The target is UPF0342 protein EDD71_105161 from Clostridiaceae.

Target sequence: MSVYDKAHELARALKVAPEVVEYKRALDKIKANEKNKKMVDDFRNKQIEMYKLKMEGKEPSKEQMDAINNLMGIISLNSDIREFLGAEMRFSRLWEDIMKILGDAVDIDLDFGQNK

Starting binder sequence: SFYYLYFAVLDAADKFGADRKEFLAEARAEIEEVSGSDDPSYWSAEDFALGALRALEKFLENNPDKSDDLRETVRELWDEYDRLRQ

This is the structural model for those sequences.
């Protein structure tokens, strides 16, 4: 059986995986509610800001911490957003596990040329 | 991220029937304990996740007749916490 046949088998398994199905369903609910979609977008933008600060070796200000933690409190009361963010984490874990399995099997440093 | 883990823990508590307001109050108390502050501006993403995980463990301990699915869920969430710390 070819590598491509096995890739198609994996793809079929992913289509029915609970992590994928639940993530797609939760995402559809977020997209159907503009207020919730905006809150998810706001949260993601604050995550990007925090990531940029970390990459620059900087600490977030108290005002930046207040803003993200206030948004955390609002989202904590919203079950659809909580479900979506949790489903996204579980999907990302599945995806990372699959990428690790594949990466370990081929044992190639795919980051060549970016750090030189 | 630890923020995403926090929300995954809250979602798990919902799915296993924890009262939403009671669980959030317990999670807040645990976050205050692990951060050492009752001022949310000093709570890190890790503080949120760790506090919520401790609250979920208390929920499991107080509901020992919940399914083995809850125990496995708690274990999986702790595994994710350990991965994020590395």
């Amino acid at each position: 059986m070819s590598v491509y046949d096995k890739a198609h088998e994996l793809a079929r398994a992913l289509k029915v995986a609970p992590e994928v199905v639940e993530y797609k369903r939760a995402l559809d609910k977020i997209k159907a509610n503009e207020k919730n979609k905006k809150m998810v977008d706001d949260f993601r933008n604050k995550q990007i800001e925090m990531y940029k600060l970390k990459m620059e070796g900087k600490e977030p200000s108290k005002e930046q911490m207040d803003a993200i933690n206030n948004l955390m409190g609002i989202i904590s009361l919203n079950s659809d957003i909580r479900e979506f963010l949790g489903a996204e984490m579980r999907f990302s874990r599945l995806w990372e596990d699959i990428m690790k399995i594949l990466g370990d099997a081929v044992d190639i440093d795919l980051d060549f040329g970016q750090n030189k | 991220s630890f923020y995403y883990l926090y929300f995954a823990v809250l979602d798990a508590a919902d799915k296993f029937g924890a009262d939403r307001k009671e669980f959030l109050a317990e999670a807040r108390a645990e976050i205050e304990e692990v951060s050492g502050s009752d001022d949310p501006s000093y709570w890190s993403a890790e503080d949120f996740a760790l506090g919520a995980l401790r609250a979920l463990e208390k929920f499991l301990e107080n509901n020992p007749d919940k399914s083995d699915d809850l125990r496995e869920t708690v274990r999986e969430l702790w595994d994710e916490y350990d991965r994020l710390r590395q």

All structures and binding effects described here are predicted, and none has been measured.

The first variant is Y6L+D39E. In helix 1 of the binder, Tyr6 rests against target Met72 and hydrogen-bonds to target Ser76, while the binder's loop residue Asp39 forms a salt bridge with target Lys62. Predicted binding is far weaker, so the starting design remains the parent sequence. The variant cannot be placed reliably on the target. Leucine's inability to make the hydrogen bond may be responsible, but the two mutations cannot be separated.

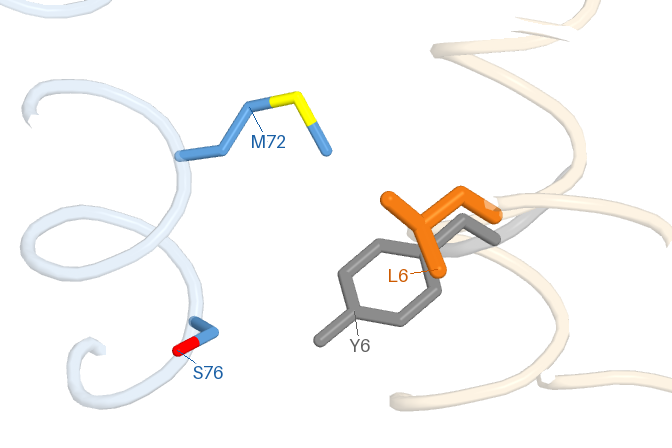
Y6L beside target Met72 and Ser76, with the old side chain in gray, the new one in orange and target residues in blue. Dashes in these pictures mark polar contacts in a single prediction; the description keeps to bonds found in a majority of the models.

Y4H+F7N changes two aromatic residues in helix 1. Binder Tyr4 contacts target Phe43, Leu85 and Met89 and hydrogen-bonds to Glu88, while binder Phe7 sits among target Phe43, Met72, Ile75 and Leu85. This variant ranks far lower, and no dependable binding geometry emerges. Smaller, more polar side chains probably cover this hydrophobic surface poorly.

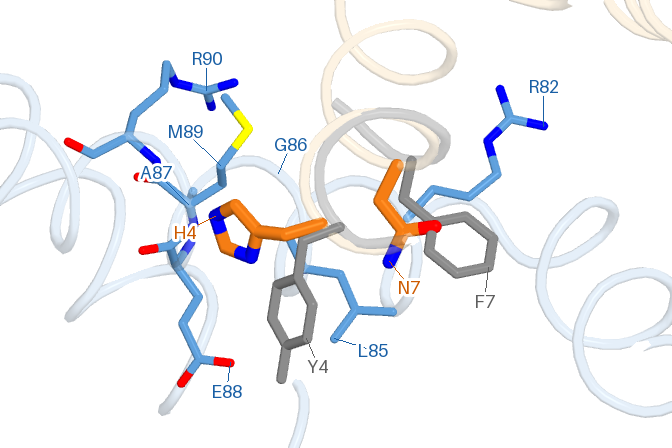
Y4H+F7N laid onto the parent's pose, with target residues including Leu85, Glu88 and Met89.

L24E replaces a helix 2 leucine that lies against target Ser76. The predicted effect is neutral, and the mutation is not kept. Binder Glu24 gains a salt bridge with target Arg82, but target Ser76 loses its hydrogen bond to binder Tyr6 and its contact with binder Leu10. The gains and losses may cancel.

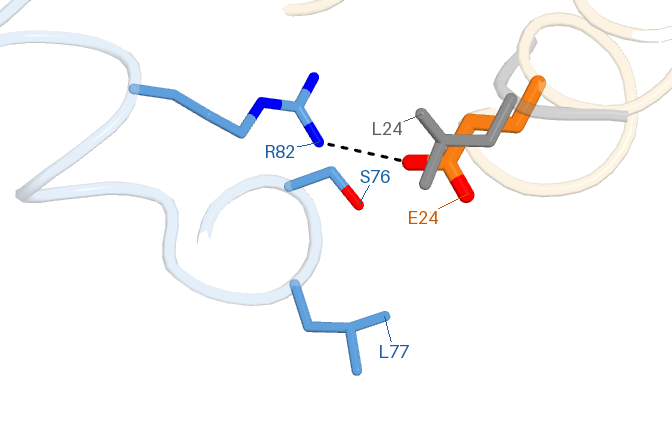
L24E with target Ser76, Leu77 and Arg82.

In Y6R+L24Q, both original binder residues touch target Ser76, and the tyrosine also covers target Met72. The predicted effect is strongly negative. The modelled complex is too uncertain to show new contacts. A flexible, charged arginine may be a poor substitute for a ring beside methionine, although the glutamine could also contribute.

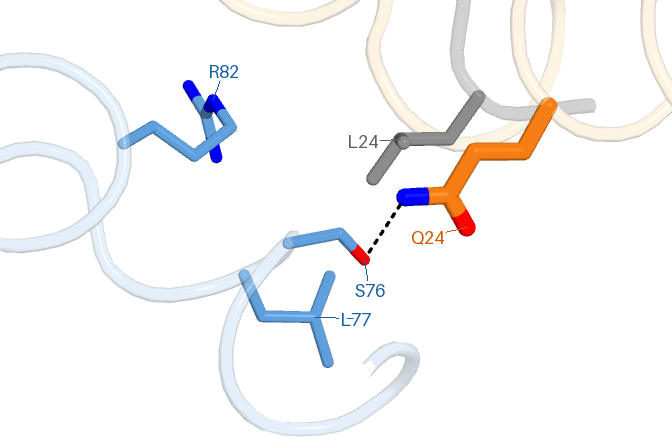
L24Q with target Ser76, Leu77 and Arg82.

L5V+Y6H alters binder Leu5, which touches target Met89, along with the same tyrosine. The variant ranks about level with the parent sequence and is set aside. Valine still reaches target Met89, and histidine keeps both the packing against target Met72 and the hydrogen bond to target Ser76. Together with the leucine and arginine variants, this suggests that position 6 suits a ring that can hydrogen-bond.

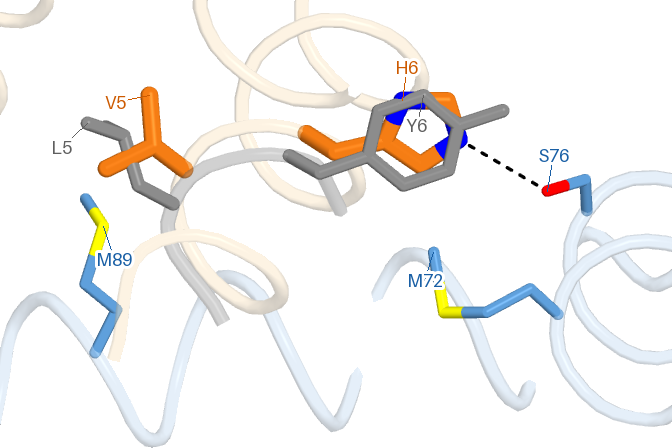
L5V+Y6H with target Met72, Ser76 and Met89.

L5F puts an aromatic ring in place of the leucine beside target Met89. Predicted binding is essentially unchanged, so leucine stays. Phenylalanine touches the same methionine, which suggests that this position accepts hydrophobic side chains of several sizes without rewarding extra bulk.

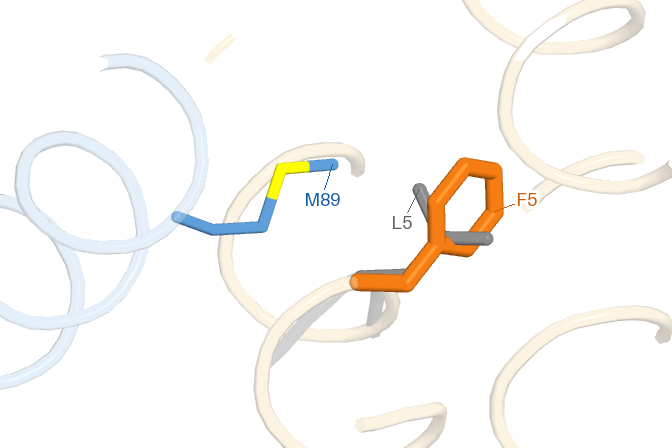
L5F with target Met89.

F7W enlarges the binder ring surrounded by target Phe43, Met72, Ile75 and Leu85. The variant ranks lower. Tryptophan retains those partners and adds target Ser76, so the contacts alone do not explain the result. The larger ring may fit the available space less comfortably.

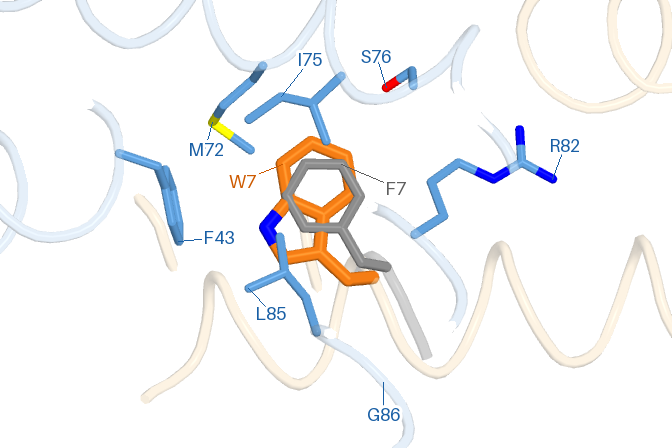
F7W among target residues including Phe43, Met72, Ile75, Ser76 and Leu85.

F48Y adds a hydroxyl to a helix 3 ring that lies against target Asn69 and Met72. Predicted binding is stronger, and this variant becomes the parent sequence. Binder Tyr48 keeps both contacts and hydrogen-bonds to target Asn69, although the backbone of binder Trp43 loses its own bond to that residue. The likely advantage is that one side chain now serves both a hydrophobic and a polar neighbor.

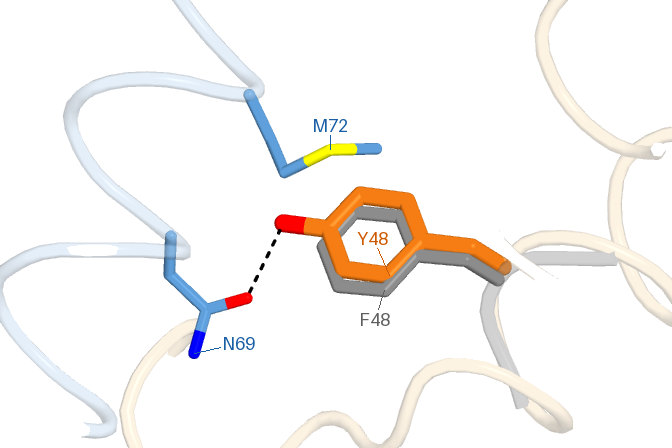
F48Y with target Asn69 and Met72.

Next comes Y3T+E80Y. Binder Tyr3, in helix 1, spans target Phe43, Gln47, Ile68 and Met72. Binder Glu80, in helix 4, touches target Met89 and forms a salt bridge with target Arg93. The predicted effect is negative. Threonine no longer reaches target Ile68, and binder Ser1 loses its hydrogen bond to target Gln47. The new tyrosine touches both of the glutamate's partners but offers no charge. Either reduced packing or the missing salt bridge could account for the decline.

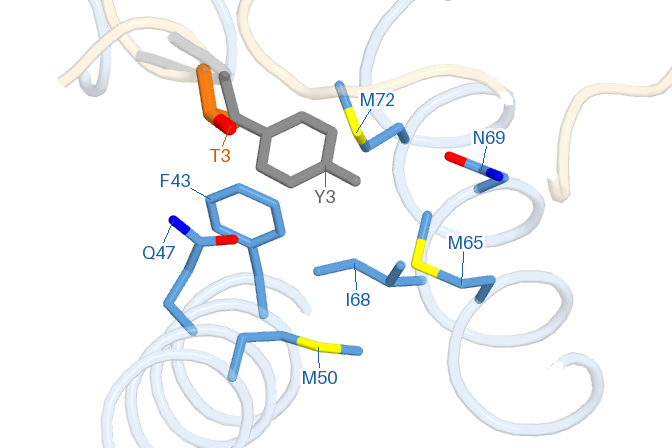
Y3T with target residues including Phe43, Gln47, Ile68 and Met72.

R20I+L77F replaces binder Arg20, a helix 2 residue close to the similarly charged target Arg82, and binder Leu77, a helix 4 residue that only grazes target Met89. The variant ranks far higher, and both mutations join F48Y in the parent sequence. Binder Ile20 and Asp11 now pack against target Arg82, and binder Lys15 exchanges its proximity to target Arg90 for a salt bridge with target Glu83. Binder Phe77 remains marginal to the interface. Relief of charge repulsion is therefore a plausible explanation, though neither mutation is tested alone.

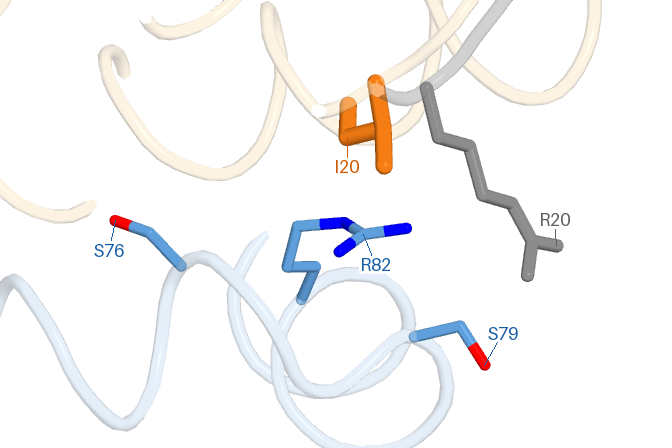
R20I with target Ser76, Ser79 and Arg82.

D11G removes a helix 1 side chain that contacts target Arg82 and Glu83. Predicted binding is weaker. Glycine makes no lasting contact with the target, and the salt bridge between binder Lys15 and target Glu83 disappears. Glycine's flexibility may also destabilize the helix.

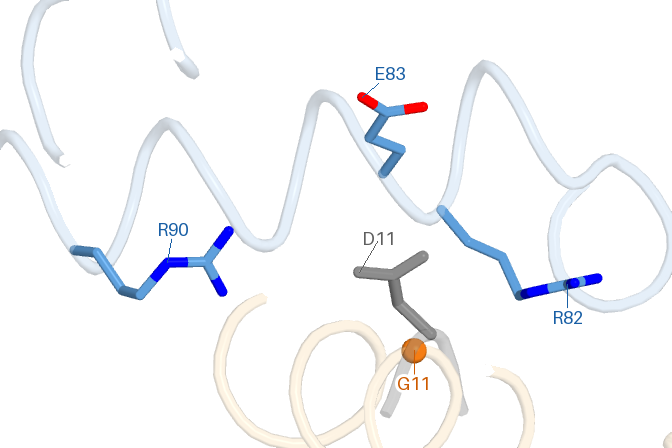
D11G with target Arg82, Glu83 and Arg90.

Also in helix 1, A8L+D14G changes binder Ala8, which touches target Met89, and binder Asp14, which forms a salt bridge with target Arg82. This pair ranks lower than the parent sequence. Leucine contacts target Gly86 and Arg90 instead of the methionine, while glycine has no stable partner. Losing the salt bridge is a likely cost, but added bulk at position 8 may matter too.

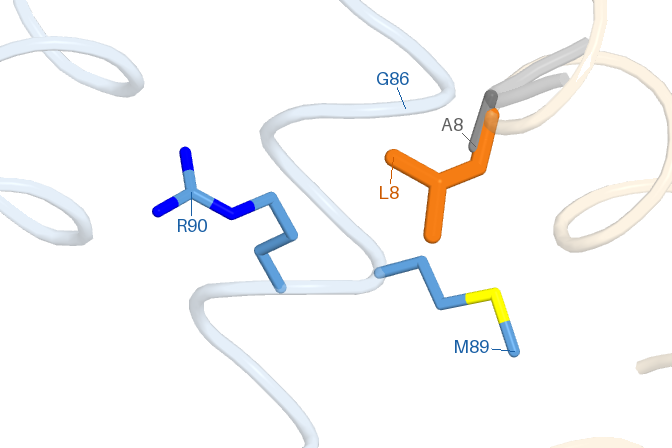
A8L with target Gly86, Met89 and Arg90.

F7Y returns to the binder ring that now contacts target Phe43, Met72, Ile75, Arg82 and Leu85. Predicted binding stays about the same, and phenylalanine is retained. The tyrosine hydrogen-bonds to the backbone of target Met72, while binder Tyr6 loses its bond to target Ser76. One polar interaction appears to be traded for another.

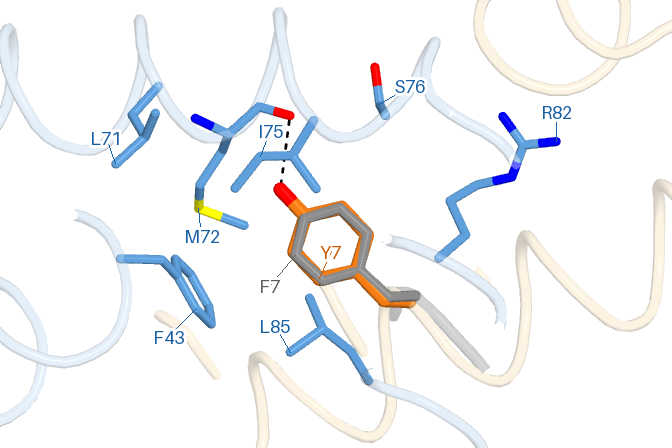
F7Y among target residues including Phe43, Met72, Ile75, Ser76 and Leu85.

Y3T+Y48V shrinks two binder tyrosines. Tyr3 lies across target Phe43, Gln47, Ile68 and Met72, and Tyr48 engages target Asn69 and Met72. Together the mutations have a negative predicted effect. Threonine keeps only target Phe43 and Met72, and binder Ser1 again loses its hydrogen bond. Valine gives up target Asn69 and scarcely reaches Met72. Short, branched side chains probably cannot span the distances that the rings cover.

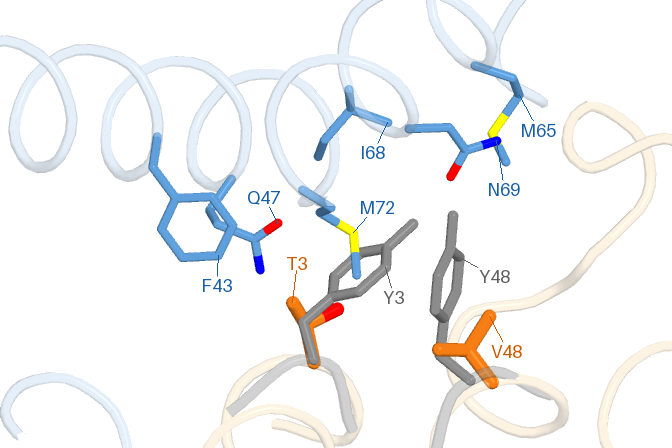
Y3T+Y48V with target residues including Phe43, Gln47, Ile68, Asn69 and Met72.

S1R+D11Q changes the binder's N-terminal serine, which hydrogen-bonds to target Gln47, and the aspartate beside target Arg82 and Glu83. Predicted binding is much weaker. Binder Arg1 loses that bond and only brushes target Glu96. Binder Gln11 hydrogen-bonds to target Arg82, but binder Tyr4 switches its hydrogen bond from target Glu88 to Gln47, and binder Lys15 loses its salt bridge. Polar interactions seem to be disturbed at both ends of helix 1, with each mutation's share unclear.

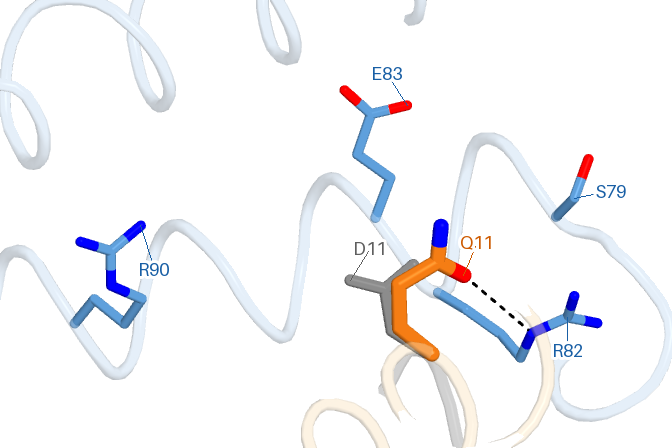
D11Q with target Ser79, Arg82, Glu83 and Arg90.

I20M substitutes a flexible methionine for the isoleucine resting against target Arg82. The ranking hardly moves, and the parent sequence stands. Methionine makes only glancing contact with that arginine, suggesting that close packing here is not essential.

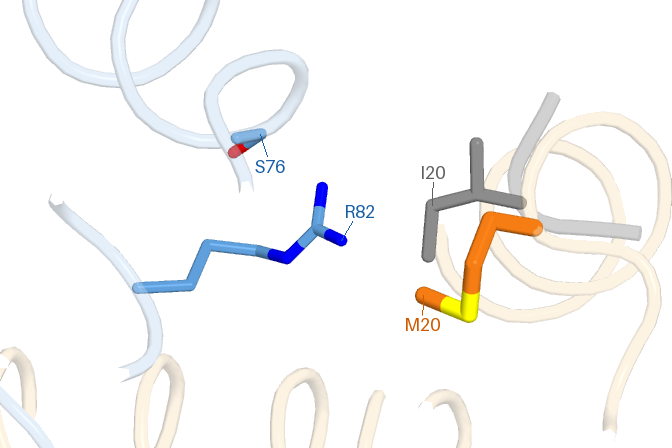
I20M with target Ser76 and Arg82.

I20V+L24I shortens the same isoleucine and reshapes binder Leu24, which contacts target Ser76 and Leu77. With a neutral predicted effect, neither mutation is carried forward. Binder Ile24 preserves both contacts, while binder Val20 just skims target Ser76 and Arg82. This face of helix 2 appears to tolerate modest changes in hydrophobic shape.

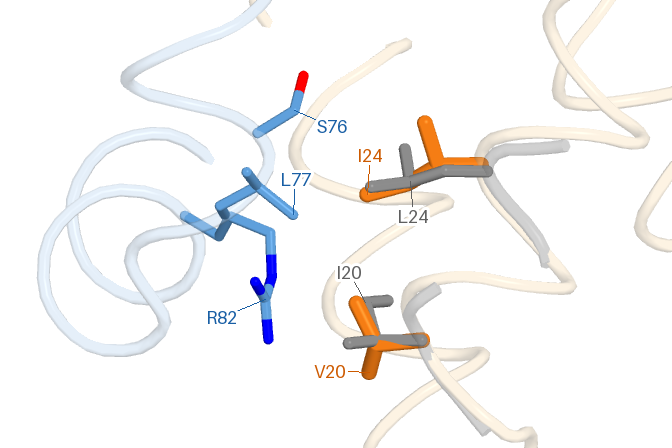
I20V+L24I with target Ser76, Leu77 and Arg82.

W43Y changes a binder loop residue at the fringe of target Met65 and Asn69. The variant ranks alongside the parent sequence and is not adopted. Tyrosine is just as peripheral as tryptophan, so probably neither ring contributes much to the interface.

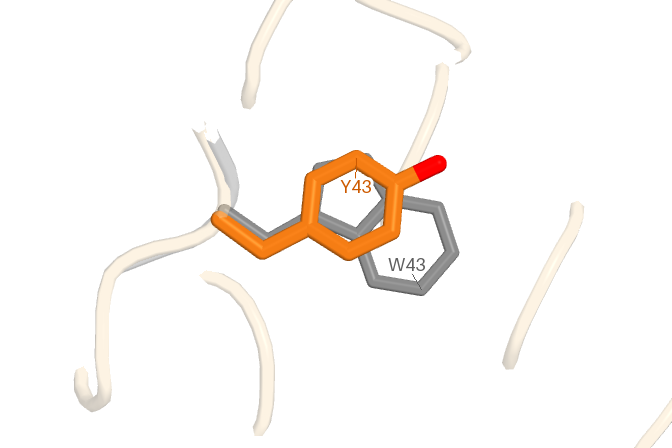
W43Y, with no target residue near enough to be drawn.

I20K places a lysine where isoleucine contacts target Arg82. The predicted effect is negative. Binder Lys20 hydrogen-bonds to target Ser79, but neither it nor binder Asp11 packs against target Arg82, and the aspartate now sits near the negative charge of target Glu83. Since methionine and valine are tolerated with little packing, the likeliest problem is the return of positive charge at position 20.

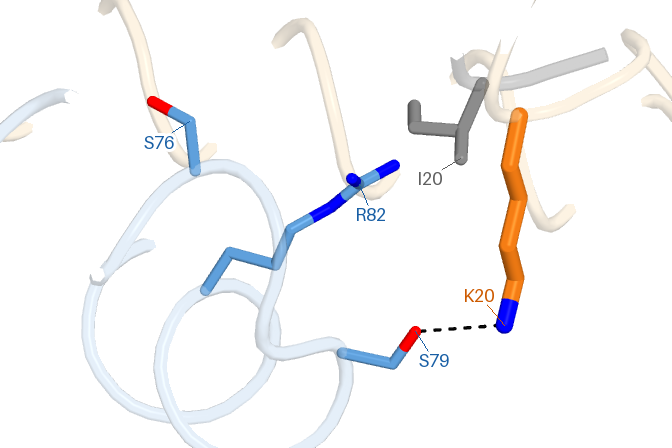
I20K with target Ser76, Ser79 and Arg82.

The best design overall is F48Y+R20I+L77F, which ranks far higher than the starting binder and has a confidently predicted interface.

Final sequence: SFYYLYFAVLDAADKFGADIKEFLAEARAEIEEVSGSDDPSYWSAEDYALGALRALEKFLENNPDKSDDLRETVREFWDEYDRLRQ

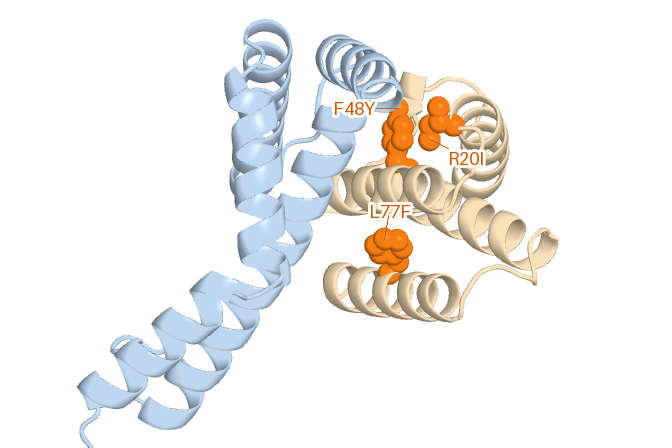
The whole final complex, with the target in pale blue, the binder in pale orange and side chains that differ from the start as orange spheres.

The predictions favor a binder whose helix 1 lays aromatic rings across the target's hydrophobic surface of Phe43, Ile68, Met72, Ile75, Leu85 and Met89. That means tyrosines at binder positions 3 and 4, a hydrogen-bonding ring such as tyrosine or histidine at 6, and phenylalanine or tyrosine at 7, although the evidence for positions 3, 4 and 6 comes from paired mutations. At binder position 48, they favor a tyrosine that can cover target Met72 while hydrogen-bonding to target Asn69.

Around target Arg82 and Glu83, the favored arrangement is an uncharged, hydrophobic side chain at binder position 20, with binder Asp11, Asp14 and Lys15 retained. Binder positions 5, 24 and 43 allow more freedom. The changes to avoid are positive charge at position 20, tryptophan at 7, glycine at 11 and, less certainly, small side chains in place of the interface rings or the loss of binder Ser1's hydrogen bond to target Gln47.